# Changing a minibinder against a bacterial transferase hexapeptide repeat protein

The target is a bacterial transferase hexapeptide repeat protein from Bacillota.

Target sequence: MIVGWEGKEPQLDLTVRMAENASAVGDVTAEAGVSLWYGAVVRGDISPIRIGRDTNIQDNAVIHGDPGVPTELGAQVSVGHSAVLHSCRVEDGCVIGMGAVVLKGCVIGAESMVAAGAVVAGGAIIPPGSLVVGVPGRVKRALTPEERQKLRDNAAEYLRLAAQLPQAEKRSRA

Starting minibinder: SFREILRDFSRFFMENAEMEGYDLFRDFYRKYRDKYDSKDIKDFIRQMYKLFHGSDEGVDELLR

Modelled complex:
Amino acid sequence: MIVGWEGKEPQLDLTVRMAENASAVGDVTAEAGVSLWYGAVVRGDISPIRIGRDTNIQDNAVIHGDPGVPTELGAQVSVGHSAVLHSCRVEDGCVIGMGAVVLKGCVIGAESMVAAGAVVAGGAIIPPGSLVVGVPGRVKRALTPEERQKLRDNAAEYLRLAAQLPQAEKRSRA
Amino acid sequence: SFREILRDFSRFFMENAEMEGYDLFRDFYRKYRDKYDSKDIKDFIRQMYKLFHGSDEGVDELLR
């Protein structure tokens, strides 16, 4: 569903792919190549949500935020199944693992991996190229160049998969 | 500035991926301590050390 809220309409590039039961609400901008998968909810009713090129929002992931604190995702970000992003900044090429939670004021530096089920406590500034694990999230180590490439490859794979998503009629508009 | 120190730290961190926490921060401090205001780099290291280890216990020893 694409739903306006208080005079704000989602601005989705024409190439955006959405599963039938995904939702985009209010002040949401999604650039070319973005995909929203089954049951994903991107709700920009309280604060703006911005999603960069080729980013994928997987099954049942939820993006929302607090007044005055936007949620911003860079390019080629993968947001895993059932992940929760709330008023945070995720820079280019990151993977947010399934079931992970990234809280208000966090910055996930480019080409970082947040492990499945991790909870990144509010205000944390994660250096680029980090592996983050646990509850509360800790930087465990740097990712290798090969590992960072795998994060970008994952987004590329989702871009190819998204081309095969059955499209609900007349739901995707830029 | 925090951003400049973070940029130097991030490069150092990625170049030394095999290095463990205390040694990583000690060596970073020793390499960069003369580049930045003393308070700024120490505050950065305390904050980042706590993010890596969950506490700042022992961090002051490396900042001497």

All structures here are computed, as is every verdict on whether a change strengthens, weakens or preserves binding; nothing is measured.

## F52L

The starting design is the first template, meaning the best design so far. Its F52, in helix 3, rests against target V139. After F52L, predicted binding falls sharply. The variant cannot be placed on the target with confidence, but leucine may be too small to replace the ring.

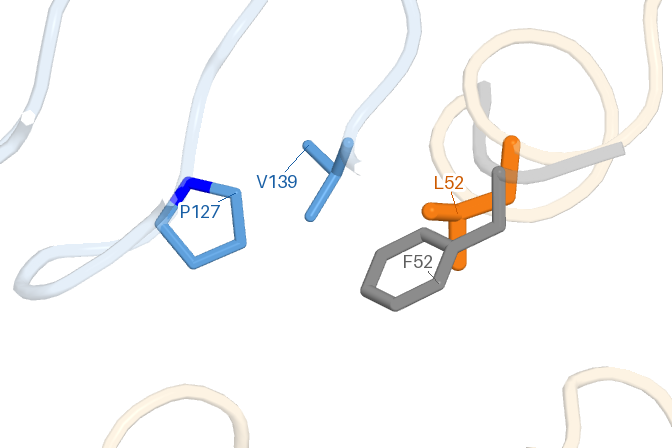
F52L near target P127 and V139, with the old side chain gray, the new one orange and target residues blue. The close-ups each come from a single predicted structure, whose polar contacts are dashed; some don't hold up in repeat predictions, and the text doesn't count them.

## M48L

Binder M48, also in helix 3, lies against target P127. Following M48L, the target is expected to be bound less well than by the template. No reliable binding geometry emerges. Branched leucine may fit poorly where flexible methionine can adapt.

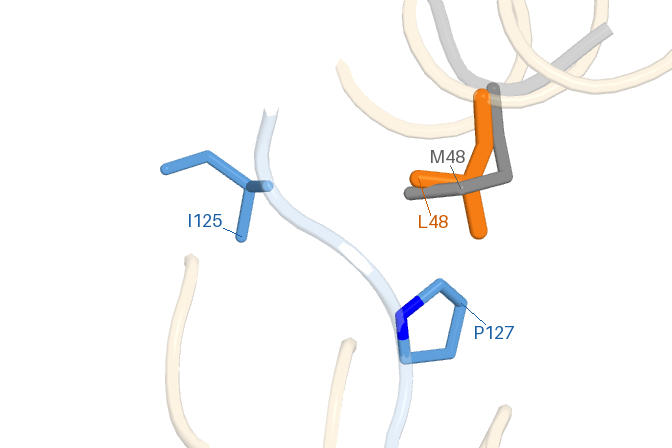
M48L near target I125 and P127.

## F13Y/M48L/L51V

In helix 1, binder F13 touches target S130, V139, R141 and A142. In helix 3, M48 meets target P127, and L51 meets target I126 and V139. The F13Y/M48L/L51V mutant should bind less avidly than the template. Its placement is uncertain, and since M48L is unfavorable alone, the design says little about the other two changes.

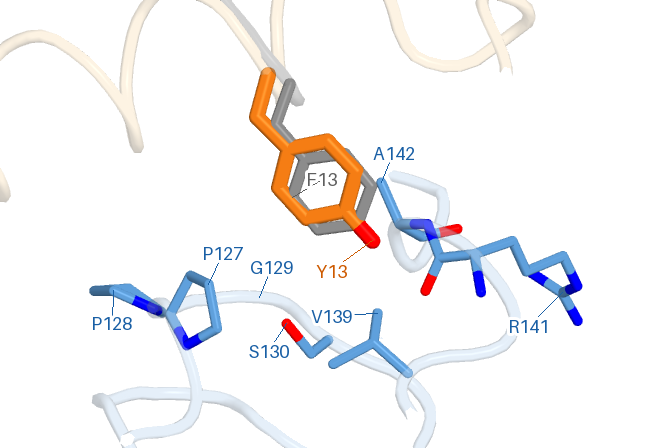
F13Y near target P127, P128, G129, S130, V139, R141 and A142.

## A17L

Binder A17 sits in a loop and only grazes target A142. Applied to the template, A17L is predicted to disfavor binding strongly. No dependable complex is obtained. The larger side chain might crowd the target or disturb the loop.

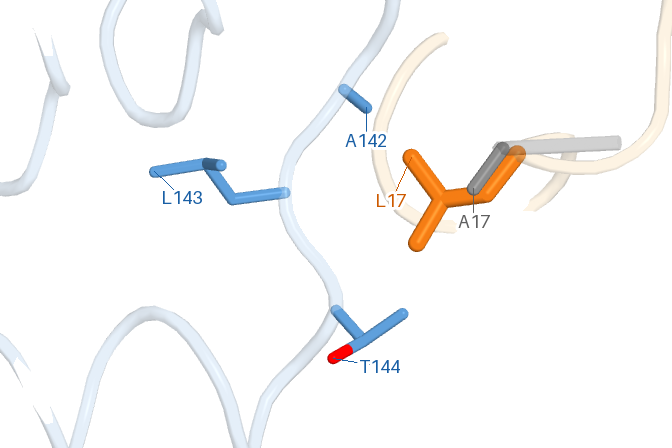
A17L, laid onto the template's pose, near target A142, L143 and T144.

## F2R/L51I/F52Y

Binder F2, in helix 1, brushes target I125, while L51 covers target I126 and V139 and F52 shares V139. Computed binding after F2R/L51I/F52Y is greatly reduced. The binder finds no convincing position. A charge or a hydroxyl beside nonpolar target residues could be costly, as could the altered branching at 51, but these effects are not separated.

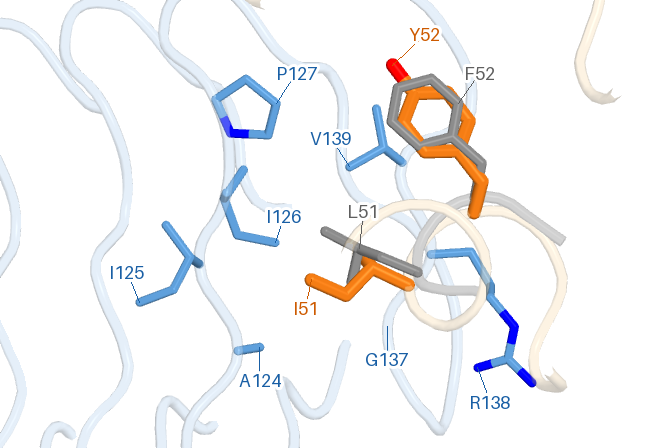
L51I and F52Y near target A124, I125, I126, P127, G137, R138 and V139.

## M14H

Binder M14, in helix 1, leans on target R148. Following M14H, the target is predicted to be bound far better than by the template. H14 hydrogen-bonds to the backbone of target P128 and touches G129 and A142. Binder F2 settles onto target I125, while F13 leaves target S130. The imidazole probably helps by giving an exposed loop backbone a polar partner, which methionine's side chain cannot readily do. This design becomes the template.

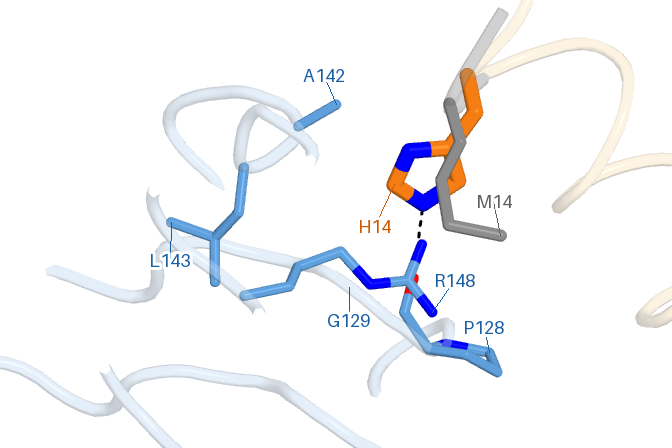
M14H near target P128, G129, A142, L143 and R148.

## Q47R/M48A/L51G

All three positions lie in binder helix 3. Q47 skims target G123 and I125, M48 touches P127, and L51 touches I126 and V139. The Q47R/M48A/L51G mutant should bind more avidly than the template.

R47 hydrogen-bonds to the backbone of target G105 and G123, lies along I125, and forms a backbone-to-backbone hydrogen bond with that residue. A48 only grazes target I125, and G51 bonds through its backbone to that of target V139. Elsewhere, binder F44 gains target I125, L6 shifts from target P127 to P128, and F13 exchanges target R141 for P127.

The smaller residues plausibly let the helix approach the target's main chain, while arginine supplies reach and hydrogen-bond donors. No change can be credited alone, and all three enter the template.

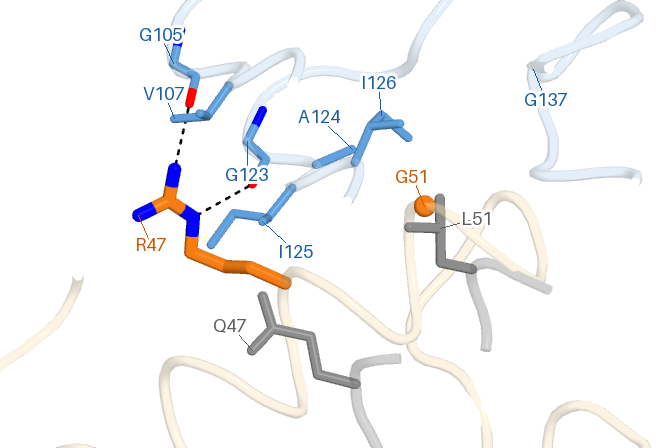
L51G and Q47R near target G105, V107, G123, A124, I125, I126 and G137.

## F52L with H14 and R47 in place

Binder F52 now contacts both P127 and V139 of the target. Applied to this template, F52L strongly disfavors binding in the prediction. Leucine keeps both partners, and binder F2 gains target V107. However, binder L6, F13 and H14 lose target P128, A142 and G129, respectively. The ring may therefore help hold helix 1 in position.

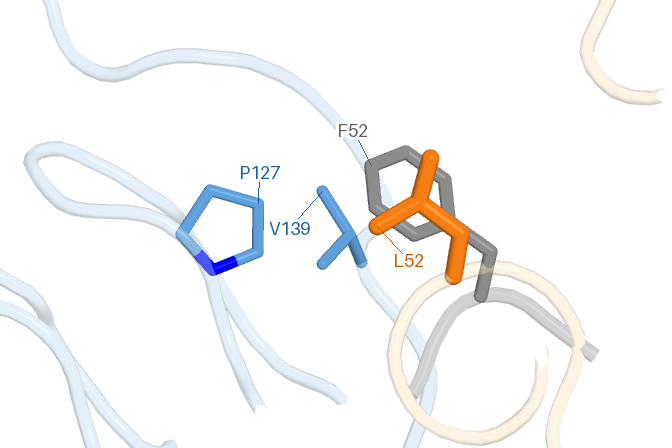
F52L near target P127 and V139.

## K50R/F52L/H53K

Binder K50 touches target A121 and A124 and hydrogen-bonds to the backbone of G122. F52 covers target P127 and V139, and H53 makes a backbone hydrogen bond to target R138. Modelled binding after K50R/F52L/H53K is much reduced. R50 keeps G122 and A124 but loses A121, and K53 scarcely reaches R138. L52 retains its partners, yet the same helix 1 contacts disappear as with F52L alone, so that change may account for much of the loss.

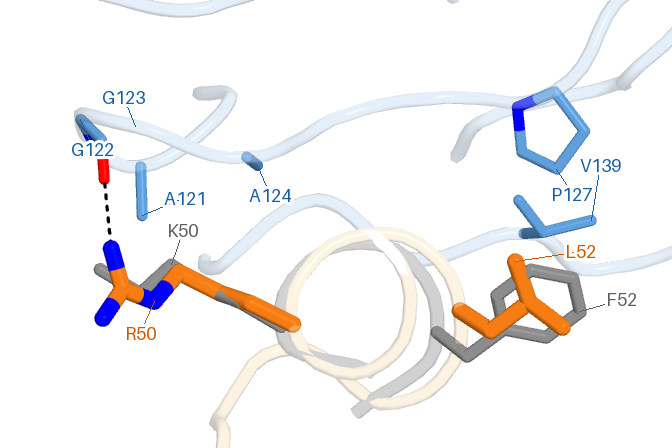
K50R and F52L near target A121, G122, G123, A124, P127 and V139.

## F2M/F9L/R47F

Binder F2 rests on target I125 and F9 on P127, while R47 bonds to the backbone of target G105, G123 and I125. Following F2M/F9L/R47F, the target is expected to be bound far worse than by the template. The arrangement of the complex is unresolved. Phenylalanine cannot supply arginine's side-chain hydrogen bonds, and two rings leave helix 1; either loss could matter.

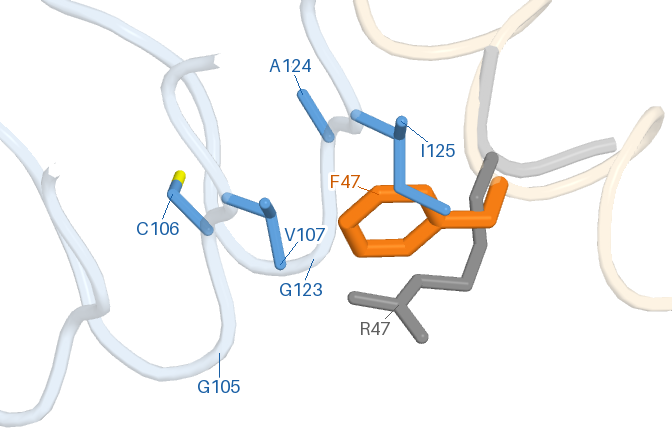
R47F, laid onto the template's pose, near target G105, C106, V107, G123, A124 and I125.

## L6F

Binder L6, in helix 1, touches target P128. The L6F mutant should bind more avidly than the template. F6 keeps that contact and extends to target V107, I125 and P127. Its broad ring probably covers this nonpolar patch more completely than leucine does. The change is carried forward.

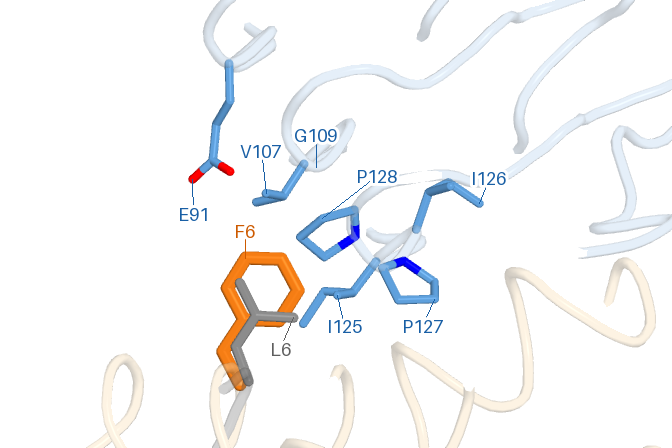
L6F near target E91, V107, G109, I125, I126, P127 and P128.

## F25V

Binder F25 lies in helix 2 and has no persistent contact with the target. Applied to the template, F25V is predicted to favor binding. V25 also stays clear of the target, and binder K50 loses target A121. The contacts do not explain the gain, which might arise within the binder's own fold. V25 joins the template.

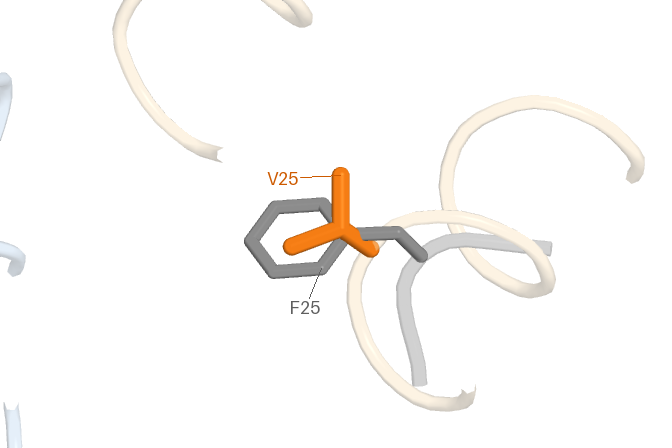
F25V, with no target residue close enough to be drawn.

## F13Y/F44D/G54W

Binder F13 contacts target P127, V139 and A142, and F44, in helix 3, contacts I125. Binder G54, in a loop, lightly touches target A121, P136, G137 and R138. Predicted binding after F13Y/F44D/G54W drops steeply. No trustworthy placement is found. A hydroxyl at 13, a charge against isoleucine and a bulky indole in place of glycine are all possible causes.

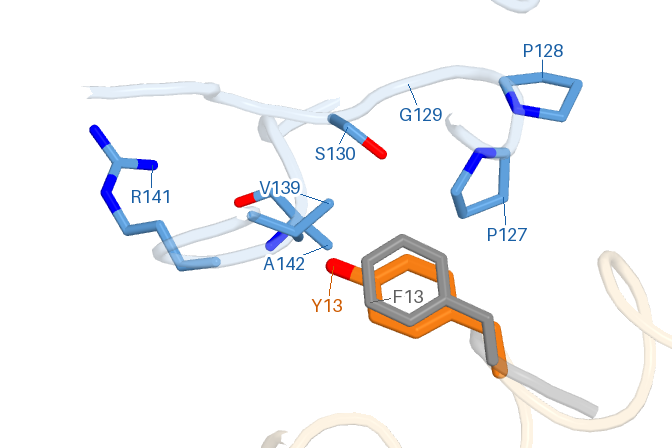
F13Y, laid onto the template's pose, near target P127, P128, G129, S130, V139, R141 and A142.

## F13W/H14Y/F52Q

Binder F13 and F52 share target P127 and V139, with F13 also reaching A142. H14 bonds to the backbone of target P128 and touches G129. Following F13W/H14Y/F52Q, the target should be bound much less well than by the template.

W13 keeps P127 and V139 and bonds to the P128 backbone, but loses A142. Y14 merely rests on P128, Q52 just brushes target R138 and V139, and binder F6 loses P128. The relocated hydrogen bond apparently cannot offset the poorer nonpolar fit, though the changes are not tested separately.

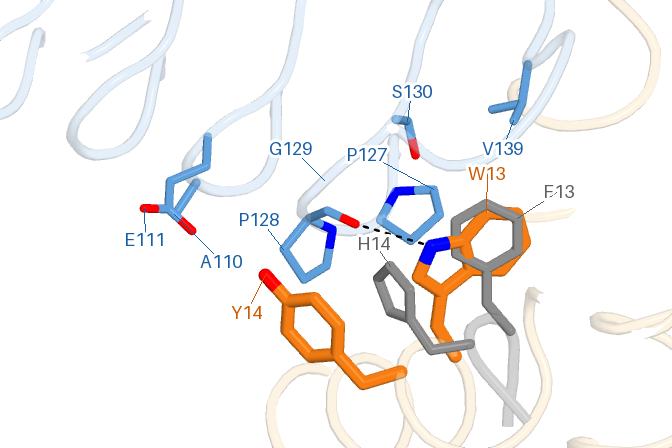
F13W and H14Y near target A110, E111, P127, P128, G129, S130 and V139.

## F6M/S10T/G51D

Binder F6 spans target V107, I125 and P128, S10 touches P128, and G51 bonds to the backbone of V139. The F6M/S10T/G51D mutant should bind far less avidly than the template.

M6 touches target I125 and P127, and T10 keeps P128. D51 preserves the V139 bond, meets target A124 and bonds to the I125 backbone. Binder F13 gains target S130 and R141, and H14 gains A142. However, binder F44 loses target I125, and R47 loses both its bond to G105 and its packing against G123. The new contacts may come at the price of shifting helix 3 and burying a charge, and losing the ring at 6 may add to the cost.

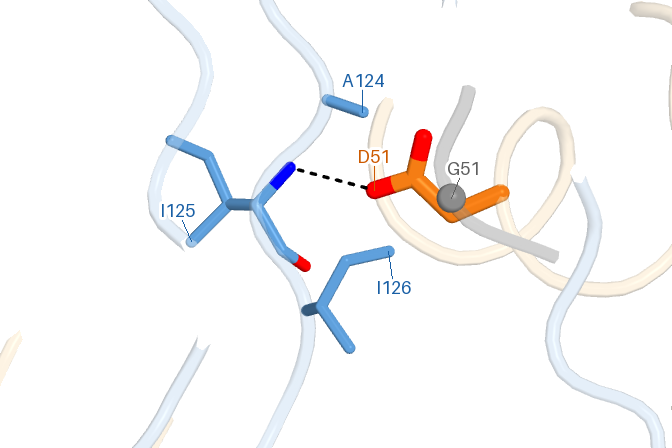
G51D near target A124, I125 and I126.

## F52L with F6 and V25 in place

Binder F52 still lies against target P127 and V139. Applied to this template, F52L is computed to disfavor binding. Leucine retains both partners, and binder K50 regains target A121. These contacts do not explain the decline, but it is consistent with a ring filling the space better.

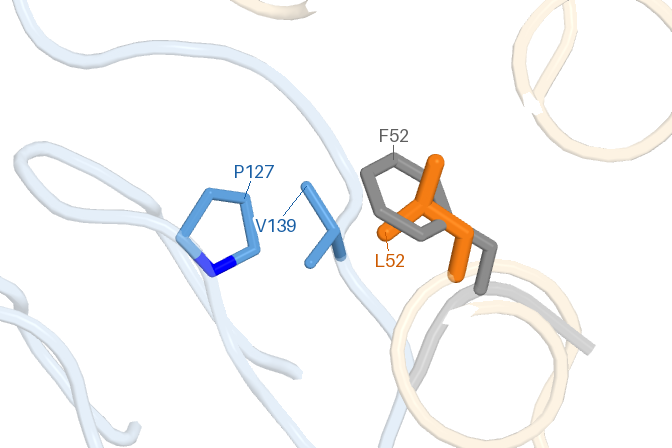
F52L near target P127 and V139.

## The resulting design

The best design carries L6F/M14H/F25V/Q47R/M48A/L51G. It is predicted to bind far better than the starting minibinder, with a confidently modelled interface.

Final sequence: SFREIFRDFSRFFHENAEMEGYDLVRDFYRKYRDKYDSKDIKDFIRRAYKGFHGSDEGVDELLR

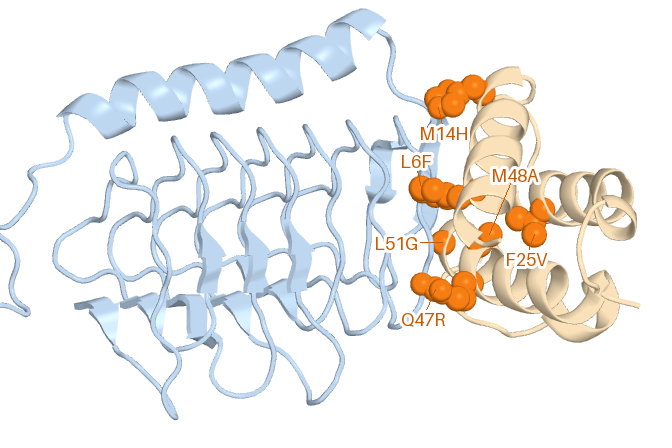
The whole final complex, with the target pale blue, the binder pale orange and the side chains that differ from the start as orange spheres.

## What the predictions favor

The predictions favor aromatic cover of the target's nonpolar surface from helices 1 and 3. Binder F2, F6 and F44 gather on target I125, with F6 extending to V107 and P128. Binder F9, F13 and F52 surround target P127, and the last two also cover V139. The evidence for phenylalanine is firmest at 6 and 52, where it outperforms leucine in single changes.

Around this patch, the modelled interface relies on hydrogen bonds to the target's backbone. Histidine at binder position 14 serves target P128, arginine at 47 serves G105 and G123, and lysine at 50 serves G122. The binder's own backbone at 47, 51 and 53 bonds to target I125, V139 and R138. Small residues at 48 and 51 are favored as a set with R47. Away from the interface, valine is preferred to phenylalanine at 25, for unclear reasons.

The clearest changes to avoid are leucine at 52 and, on the starting template, leucine at 17 or 48. Charges at 2, 44 or 51, phenylalanine at 47, larger rings at 13 or 14, and tryptophan at 54 also accompany weaker predicted binding, although only in combination with other changes.